Single substitutions in a nanobody directed at a gamma-glutamylcyclotransferase

The target is a gamma-glutamylcyclotransferase from Hyphomicrobiales: MPLYFAYGANMDVAAMTTRCPKSRPLGLARLAGRRFIVMEAGYASVVRDTRTFVHGLLWDLALSDTPALDRYEEVSHGLYRKAVLPVSRRPAGFVQALIYIGSSAREGAPKSGYLENVIASARALGLPALYISHLESLLPTRC

The starting binder is a nanobody of 113 residues: QVQLVESGGGLVQPGRSLRLSCAASGYTISSALSAWYRQAPGKQRELVASIVVDGRTYYADSVKGRFTISRDNGKNTVYLQMNSLKPEDTAVYYCNVLPPGYWGQGTQVTVSS

Predicted structure:
């Protein structure tokens, strides 16, 4: 069964359980050499940045759930592409994990409510405070 | 074999309180992120509260100030104290622990006049 690294909306355990009912969360992981962004389509992606990590939730993805996950990520319509990258996890070590990377590295404003939900999931999972502050810095500036 | 058993649900009037318990066996609560979720009929399951290993807590905005998550490591049990209950709190409440993401069977909470 493939391992799947979720760094955006699929850190919401309940929503992901509904979407992928045979898959199970395995715990926290991080992706080195990448930075979380909101891409111009308004959803999360990652870009190369050698000094930072992207934090997320590792899933044991059931093969029967892969089509539903691909539909959610709109792979056939080019919104996300699939990659396999090493992520570090507890108690230690690296595992190869499926990750969905946005088709654009150009940053933009998040869809209404989207990033707030990602931040809420990050807080509920207890991700590091400095990482959560980075996510919060991507919220739109009020006029 | 891991089991999570929720209890403490029931029918109560608005403004009253309930305390939910999630007793674990075959799993050590003190080493885990524990959470309460709820699901009303026809709605998505939503996070209510979580408590991480070091004791930090998180609450959904809809329950802040009214609900309190806690744990008793000696009893291997997670609690949800629910005060000032509203009809909108009516749902099946589920206990969840990470890793690897075990769920309880749920306990019904109904808040009605």
């Amino acid at each position: 069964m493939p391992l799947y690294f979720a760094y955006g909306a699929n850190m919401d355990v309940a929503a992901m359980t509904t979407r992928c009912p045979k898959s199970r969360p395995l715990g926290l992981a991080r992706l080195a050499g990448r930075r979380f962004i909101v891409m111009e389509a308004g959803y999360a992606s990652v870009v190369r940045d050698t000094r930072t990590f992207v934090h997320g939730l590792l899933w044991d993805l059931a093969l029967s759930d892969t089509p539903a996950l691909d539909r959610y990520e709109e792979v056939s319509h080019g919104l996300y592409r699939k990659a396999v990258l090493p992520v570090s996890r507890r108690p230690a070590g690296f595992v190869q994990a499926l990750i969905y990377i946005g088709s654009s590295a150009r940053e933009g404003a998040p869809k209404s409510g989207y990033l707030e939900n990602v931040i809420a999931s990050a807080r509920a999972l207890g991700l590091p405070a400095l990482y959560i502050s980075h996510l919060e810095s991507l919220l739109p500036t009020r006029c | 074999q891991v089991q999570l058993v929720e209890s403490g649900g029931g029918l109560v009037q608005p403004g009253r309180s309930l305390r939910l318990s999630c007793a674990a066996s075959g799993y050590t609560i003190s080493s885990a992120l524990s959470a309460w979720y709820r699901q009303a009929p026809g709605k998505q399951r939503e996070l209510v509260a979580s408590i991480v290993v070091d004791g930090r807590t998180y609450y959904a905005d809809s329950v802040k100030g009214r609900f309190t998550i806690s744990r008793d490591n000696g009893k291997n049990t997670v609690y949800l104290q629910m005060n000032s209950l509203k009809p909108e709190d009516t749902a099946v409440y589920y206990c969840n622990v990470l890793p690897p993401g075990y769920w309880g069977q749920g306990t019904q909470v109904t808040v009605s006049s």

Residues are numbered sequentially along each chain, not by an antibody scheme. The site on the target has three main parts: a helix bearing Val13 and Ala14, a strand from Arg24 to Gly27, and a helix bearing Ala120, Arg123, Ala124 and Leu125 that ends in a loop at Gly126 and Leu127.

At the start, the binder's framework residues Tyr37 and Arg45 rest against target Ala14, and its Trp103 against target Val13. Leu98 in CDR3 meets the target strand at Pro25. On the other helix, binder Leu33 contacts Leu125, binder Leu47 contacts Ala124, and binder Tyr58 lies across Ala120, Arg123 and Ala124, while Ser50 in CDR2 forms a hydrogen bond with the Ala124 backbone.

All structures and outcomes here come from computational prediction, not from laboratory measurement. Each mutant carries one substitution and is compared with the incumbent, the best design up to that point.

R56K, in CDR2, is predicted to impair binding. The arginine only grazes target Gly126 and Leu127, yet with lysine the binder cannot be placed reliably on the target. Both side chains are positive, which suggests that charge alone is not enough here.

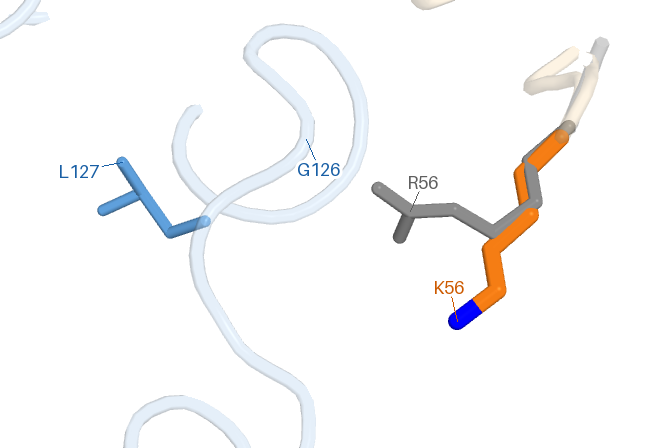
R56K near target Gly126 and Leu127, with the old side chain in gray, the new one in orange and target residues in blue. Here and below, any dashes link polar atoms that lie close in one sampled model; the text counts only contacts that most of the models share.

V52L, also in CDR2, lowers predicted binding. Valine sits at the edge of contact with target Ala124, Leu125 and Gly126, and the leucine mutant has no dependable modelled position. A longer hydrophobic side chain may fit poorly at the end of this helix.

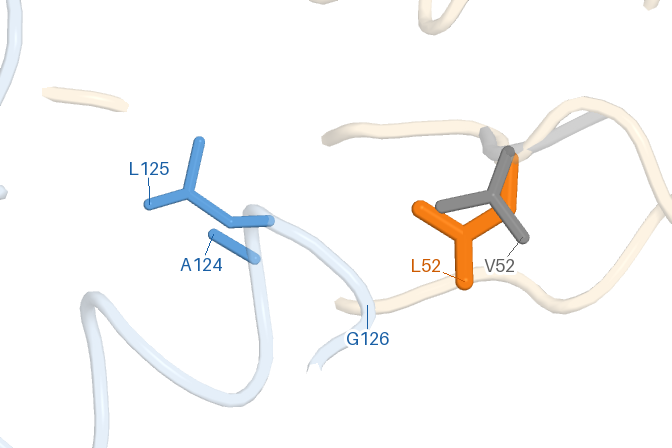
V52L overlaid on the incumbent's pose, with target Ala124, Leu125 and Gly126.

In CDR3, P99I is expected to impair binding. The proline makes only light contact with target Leu26 and Gly27, and the isoleucine complex is too uncertain to interpret. Proline restricts the backbone, so its value may lie in shaping the loop.

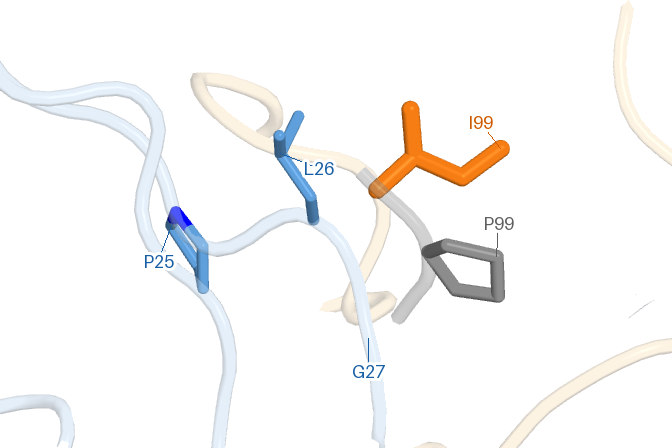
P99I overlaid on the incumbent's pose, with target Pro25, Leu26 and Gly27.

V52T is predicted to improve binding, and this mutant becomes the incumbent. Threonine is close to valine in shape but exchanges a methyl for a hydroxyl. Of valine's faint contacts with target Ala124, Leu125 and Gly126, it keeps only the last. The gains appear in CDR3: binder Leu98 reaches target Leu26, the backbone of binder Pro100 forms a hydrogen bond with target Arg24, and binder Tyr102 leans on that same arginine. A small polar residue may let the binder settle differently, although the local contacts do not show how.

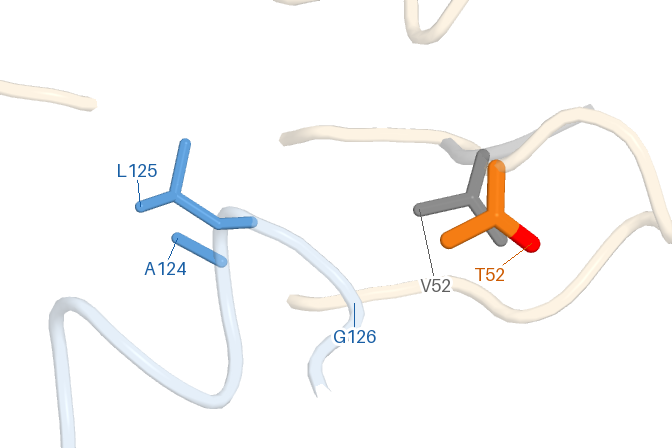
V52T beside target Ala124, Leu125 and Gly126.

A large loss of predicted binding follows Y58V in CDR2. In the incumbent, the tyrosine lies against target Arg123 and Ala124; with valine, no trustworthy arrangement of the two proteins emerges. The short, branched side chain probably cannot cover the helix surface as an aromatic ring does.

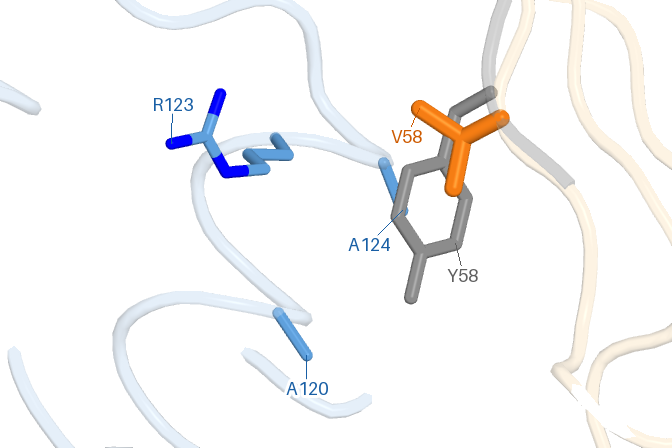
Y58V with target Ala120, Arg123 and Ala124.

P100E, in CDR3, is predicted to impair binding severely. The proline's backbone is hydrogen-bonded to target Arg24, whereas the mutant lacks a well-defined placement. Glutamate might seem a natural partner for that arginine, but any attraction apparently fails to make up for the loss of the rigid ring.

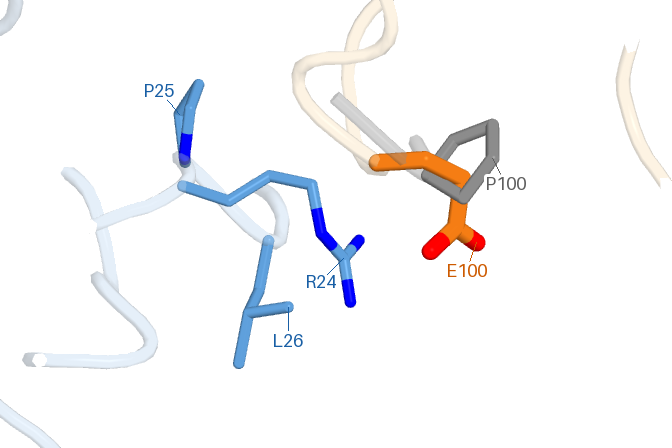
P100E overlaid on the incumbent's pose, with target Arg24, Pro25 and Leu26.

With R56S, modelled binding is impaired. In the present incumbent, binder Arg56 rests on target Gly126 and forms a hydrogen bond with its backbone. Serine makes no lasting contact with the target, presumably because it is too short to reach the loop.

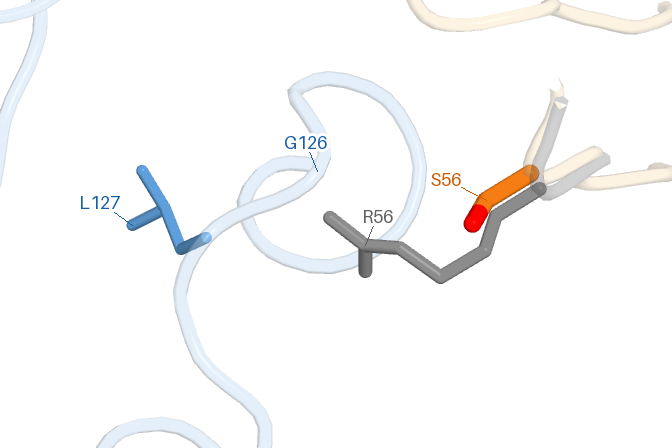
R56S near target Gly126 and Leu127.

N96M, at the base of CDR3, is predicted to improve binding and is carried forward with Thr52. Asparagine has no consistent target contact, while methionine just reaches target Val13. Binder Gly101 also gains a backbone-to-backbone hydrogen bond with target Pro25. In exchange, binder Tyr37 leaves target Val13, binder Leu98 leaves target Leu26, and binder Pro100 loses its hydrogen bond to target Arg24. A nonpolar side chain plausibly suits the neighbourhood of Val13, but the benefit could equally come from the rearrangement along the strand.

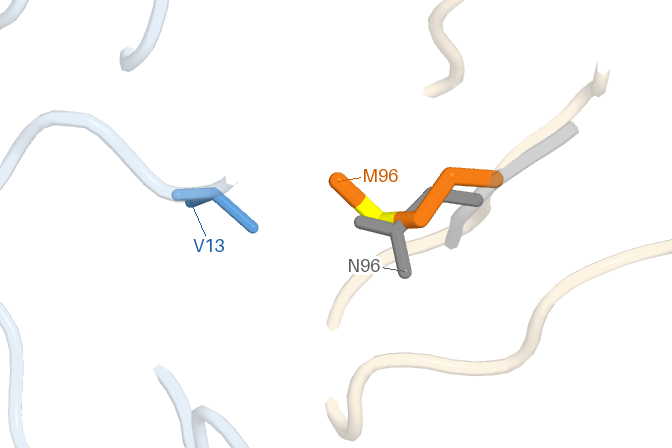
N96M with target Val13.

The CDR3 substitution G101L impairs computed binding. Leucine presses against target Pro25, but the backbone hydrogen bond that glycine makes with that residue disappears. Lacking a side chain, glycine probably allows a close approach of the two backbones that is worth more than the added hydrophobic contact.

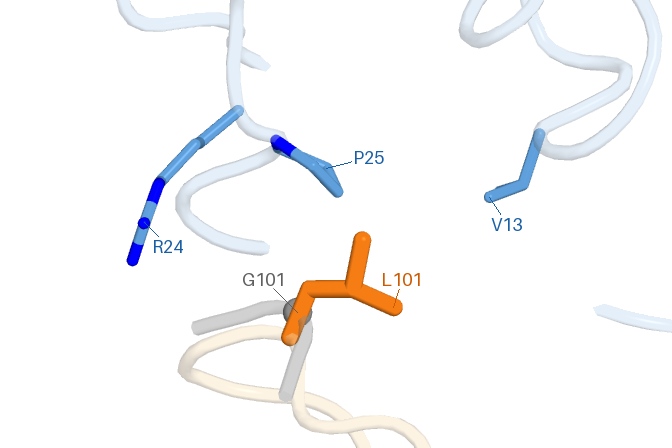
G101L with target Val13, Arg24 and Pro25.

T52K is expected to impair binding greatly. Where threonine merely brushes target Gly126, lysine contacts it more fully and forms a hydrogen bond with the backbone of target Arg123. However, binder Arg56 no longer lies against Gly126. A long, positive side chain may crowd or repel that arginine, so a residue can gain contacts of its own while the interface as a whole suffers.

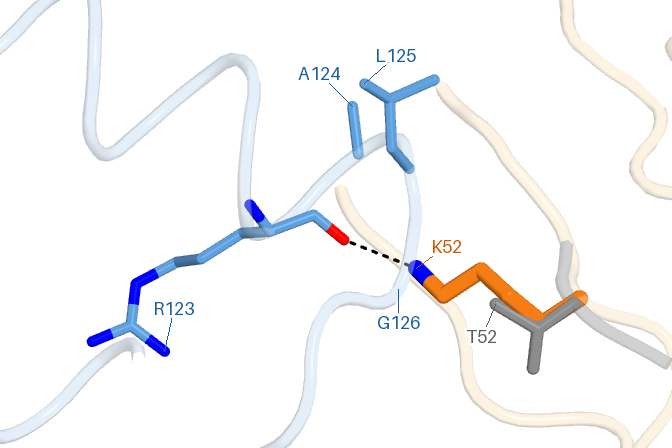
T52K beside target Arg123, Ala124, Leu125 and Gly126.

Predicted binding falls with P99W. Tryptophan replaces proline's light touch on target Leu26 and Gly27 with firmer contact on target Leu26 and Arg89, and binder Leu98 picks up target Leu28 and Leu57. Across the site, binder Tyr58 loses target Ala120. As with isoleucine here, removing the proline may alter the loop, in this case perhaps shifting the binder at the expense of its hold on the helix.

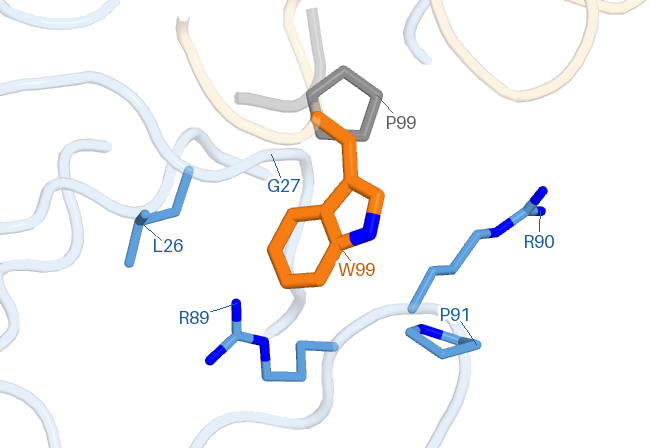
P99W with target Leu26, Gly27, Arg89, Arg90 and Pro91.

T52N is predicted to improve binding, giving an incumbent with Asn52 and Met96. Threonine skims only target Gly126, whereas asparagine lightly touches the whole stretch from Arg123 to Gly126. Binder Tyr37 also regains target Val13. A compact, neutral amide may suit the backbone groups exposed at a helix end, though no hydrogen bond from it is seen.

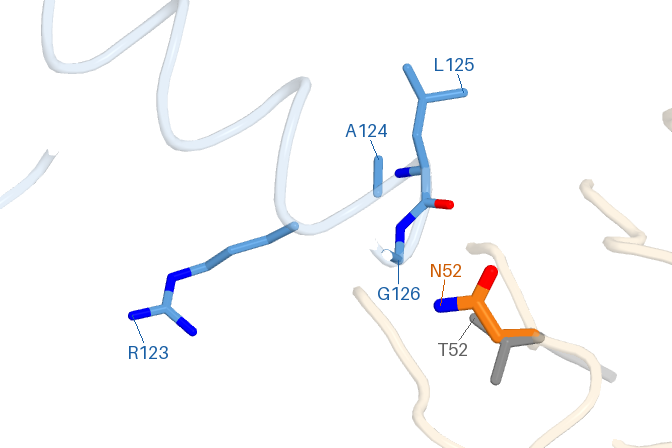
T52N beside target Arg123, Ala124, Leu125 and Gly126.

P100M sharply impairs predicted binding. The proline now sits against target Arg24 and Leu26, while methionine makes only glancing contact with Arg24 and Pro25. Binder Leu47, Met96 and Pro99 gain contacts with target Ala124, Val13 and Leu26, respectively. Against this, binder Tyr37 loses target Val13, binder Leu98 loses target Gly27, and the backbone of binder Gly101 loses a hydrogen bond to target Arg24. A flexible hydrophobic chain seems unable to reproduce proline's fit to the strand.

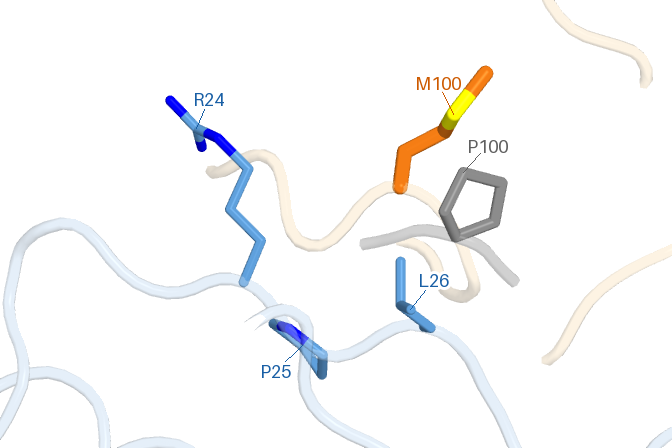
P100M with target Arg24, Pro25 and Leu26.

P100G is also predicted to impair binding, though less heavily. Glycine trades proline's contacts on target Arg24 and Leu26 for backbone hydrogen bonds to Arg24 and Pro25. Binder Leu47 and Ser50 close onto target Ala124, and binder Met96 takes over from Tyr37 on target Val13. Meanwhile, binder Arg56 loses its hydrogen bond to the target Leu127 backbone, and binder Leu98 parts from target Gly27. Taken with the glutamate and methionine mutants, this points to proline's shape and rigidity as the useful properties.

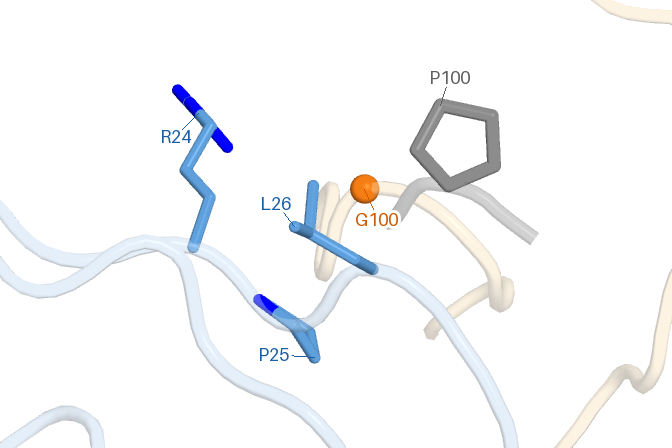
P100G with target Arg24, Pro25 and Leu26.

For S50G, in CDR2, the prediction is strongly impaired binding. Serine forms a hydrogen bond with the backbone of target Ala124, and the glycine mutant yields no credible complex. Loss of the hydroxyl is the simplest explanation, although added backbone flexibility could contribute.

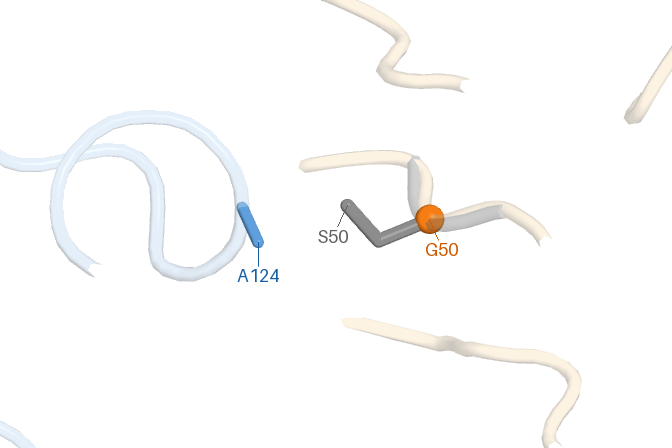
S50G overlaid on the incumbent's pose, with target Ala124.

N52R is predicted to impair binding by a wide margin. Asparagine sits lightly along target Arg123 to Gly126, but with arginine the binder's position becomes uncertain. This agrees with the lysine and leucine mutants in suggesting little room for longer side chains, especially positive ones.

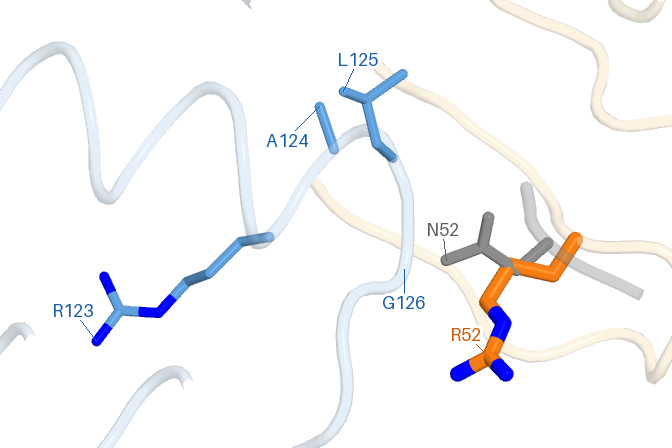
N52R beside target Arg123, Ala124, Leu125 and Gly126.

R56K, made this time alongside Asn52 and Met96, greatly impairs modelled binding. The arginine lies on target Gly126 and is hydrogen-bonded to the backbones of Gly126 and Leu127; lysine holds no stable contact. Binder Leu98 also loses target Gly27, and binder Gly101 its hydrogen bond to target Arg24. The penalty is larger than in the starting design, probably because the guanidinium group now bridges backbone positions that a single amine cannot easily span.

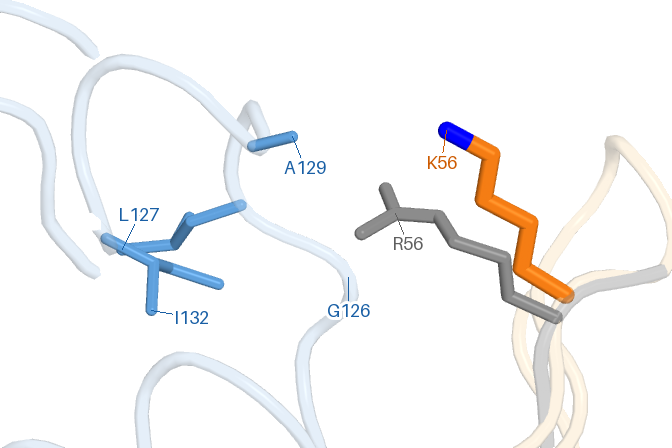
R56K with target Gly126, Leu127, Ala129 and Ile132.

The best design overall carries V52N and N96M and is predicted to bind far better than the starting nanobody, with a confidently modelled interface. Its sequence is: QVQLVESGGGLVQPGRSLRLSCAASGYTISSALSAWYRQAPGKQRELVASINVDGRTYYADSVKGRFTISRDNGKNTVYLQMNSLKPEDTAVYYCMVLPPGYWGQGTQVTVSS

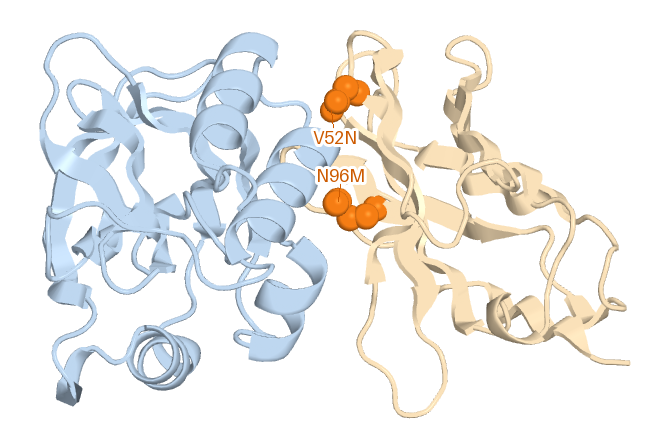
The whole final complex, with the target in pale blue, the binder in pale orange and the side chains that differ from the start as orange spheres.

At the target helix and loop from Ala120 to Leu127, the predictions favor a CDR2 that combines aromatic cover with hydrogen bonds to the target backbone: tyrosine at binder position 58, the serine hydroxyl at 50, and arginine, not lysine or serine, at 56. Position 52 does best with a small, neutral, polar side chain, asparagine ahead of threonine. Leucine is disfavored there, and lysine and arginine much more so.

Along the target strand from Arg24 to Gly27, they favor a CDR3 that keeps Pro99, Pro100 and Gly101, flanked by the contacts of binder Leu98 and Tyr102. Near target Val13 and Ala14, methionine is preferred to asparagine at binder position 96, alongside framework Tyr37 and Trp103. These framework aromatics, like binder Leu33, Leu98 and Tyr102, take part in the interface but are untested by substitution. The predictions argue against replacing the CDR3 prolines or glycine even when the new residue adds contacts, since such local gains come with losses elsewhere or with the loss of a backbone hydrogen bond.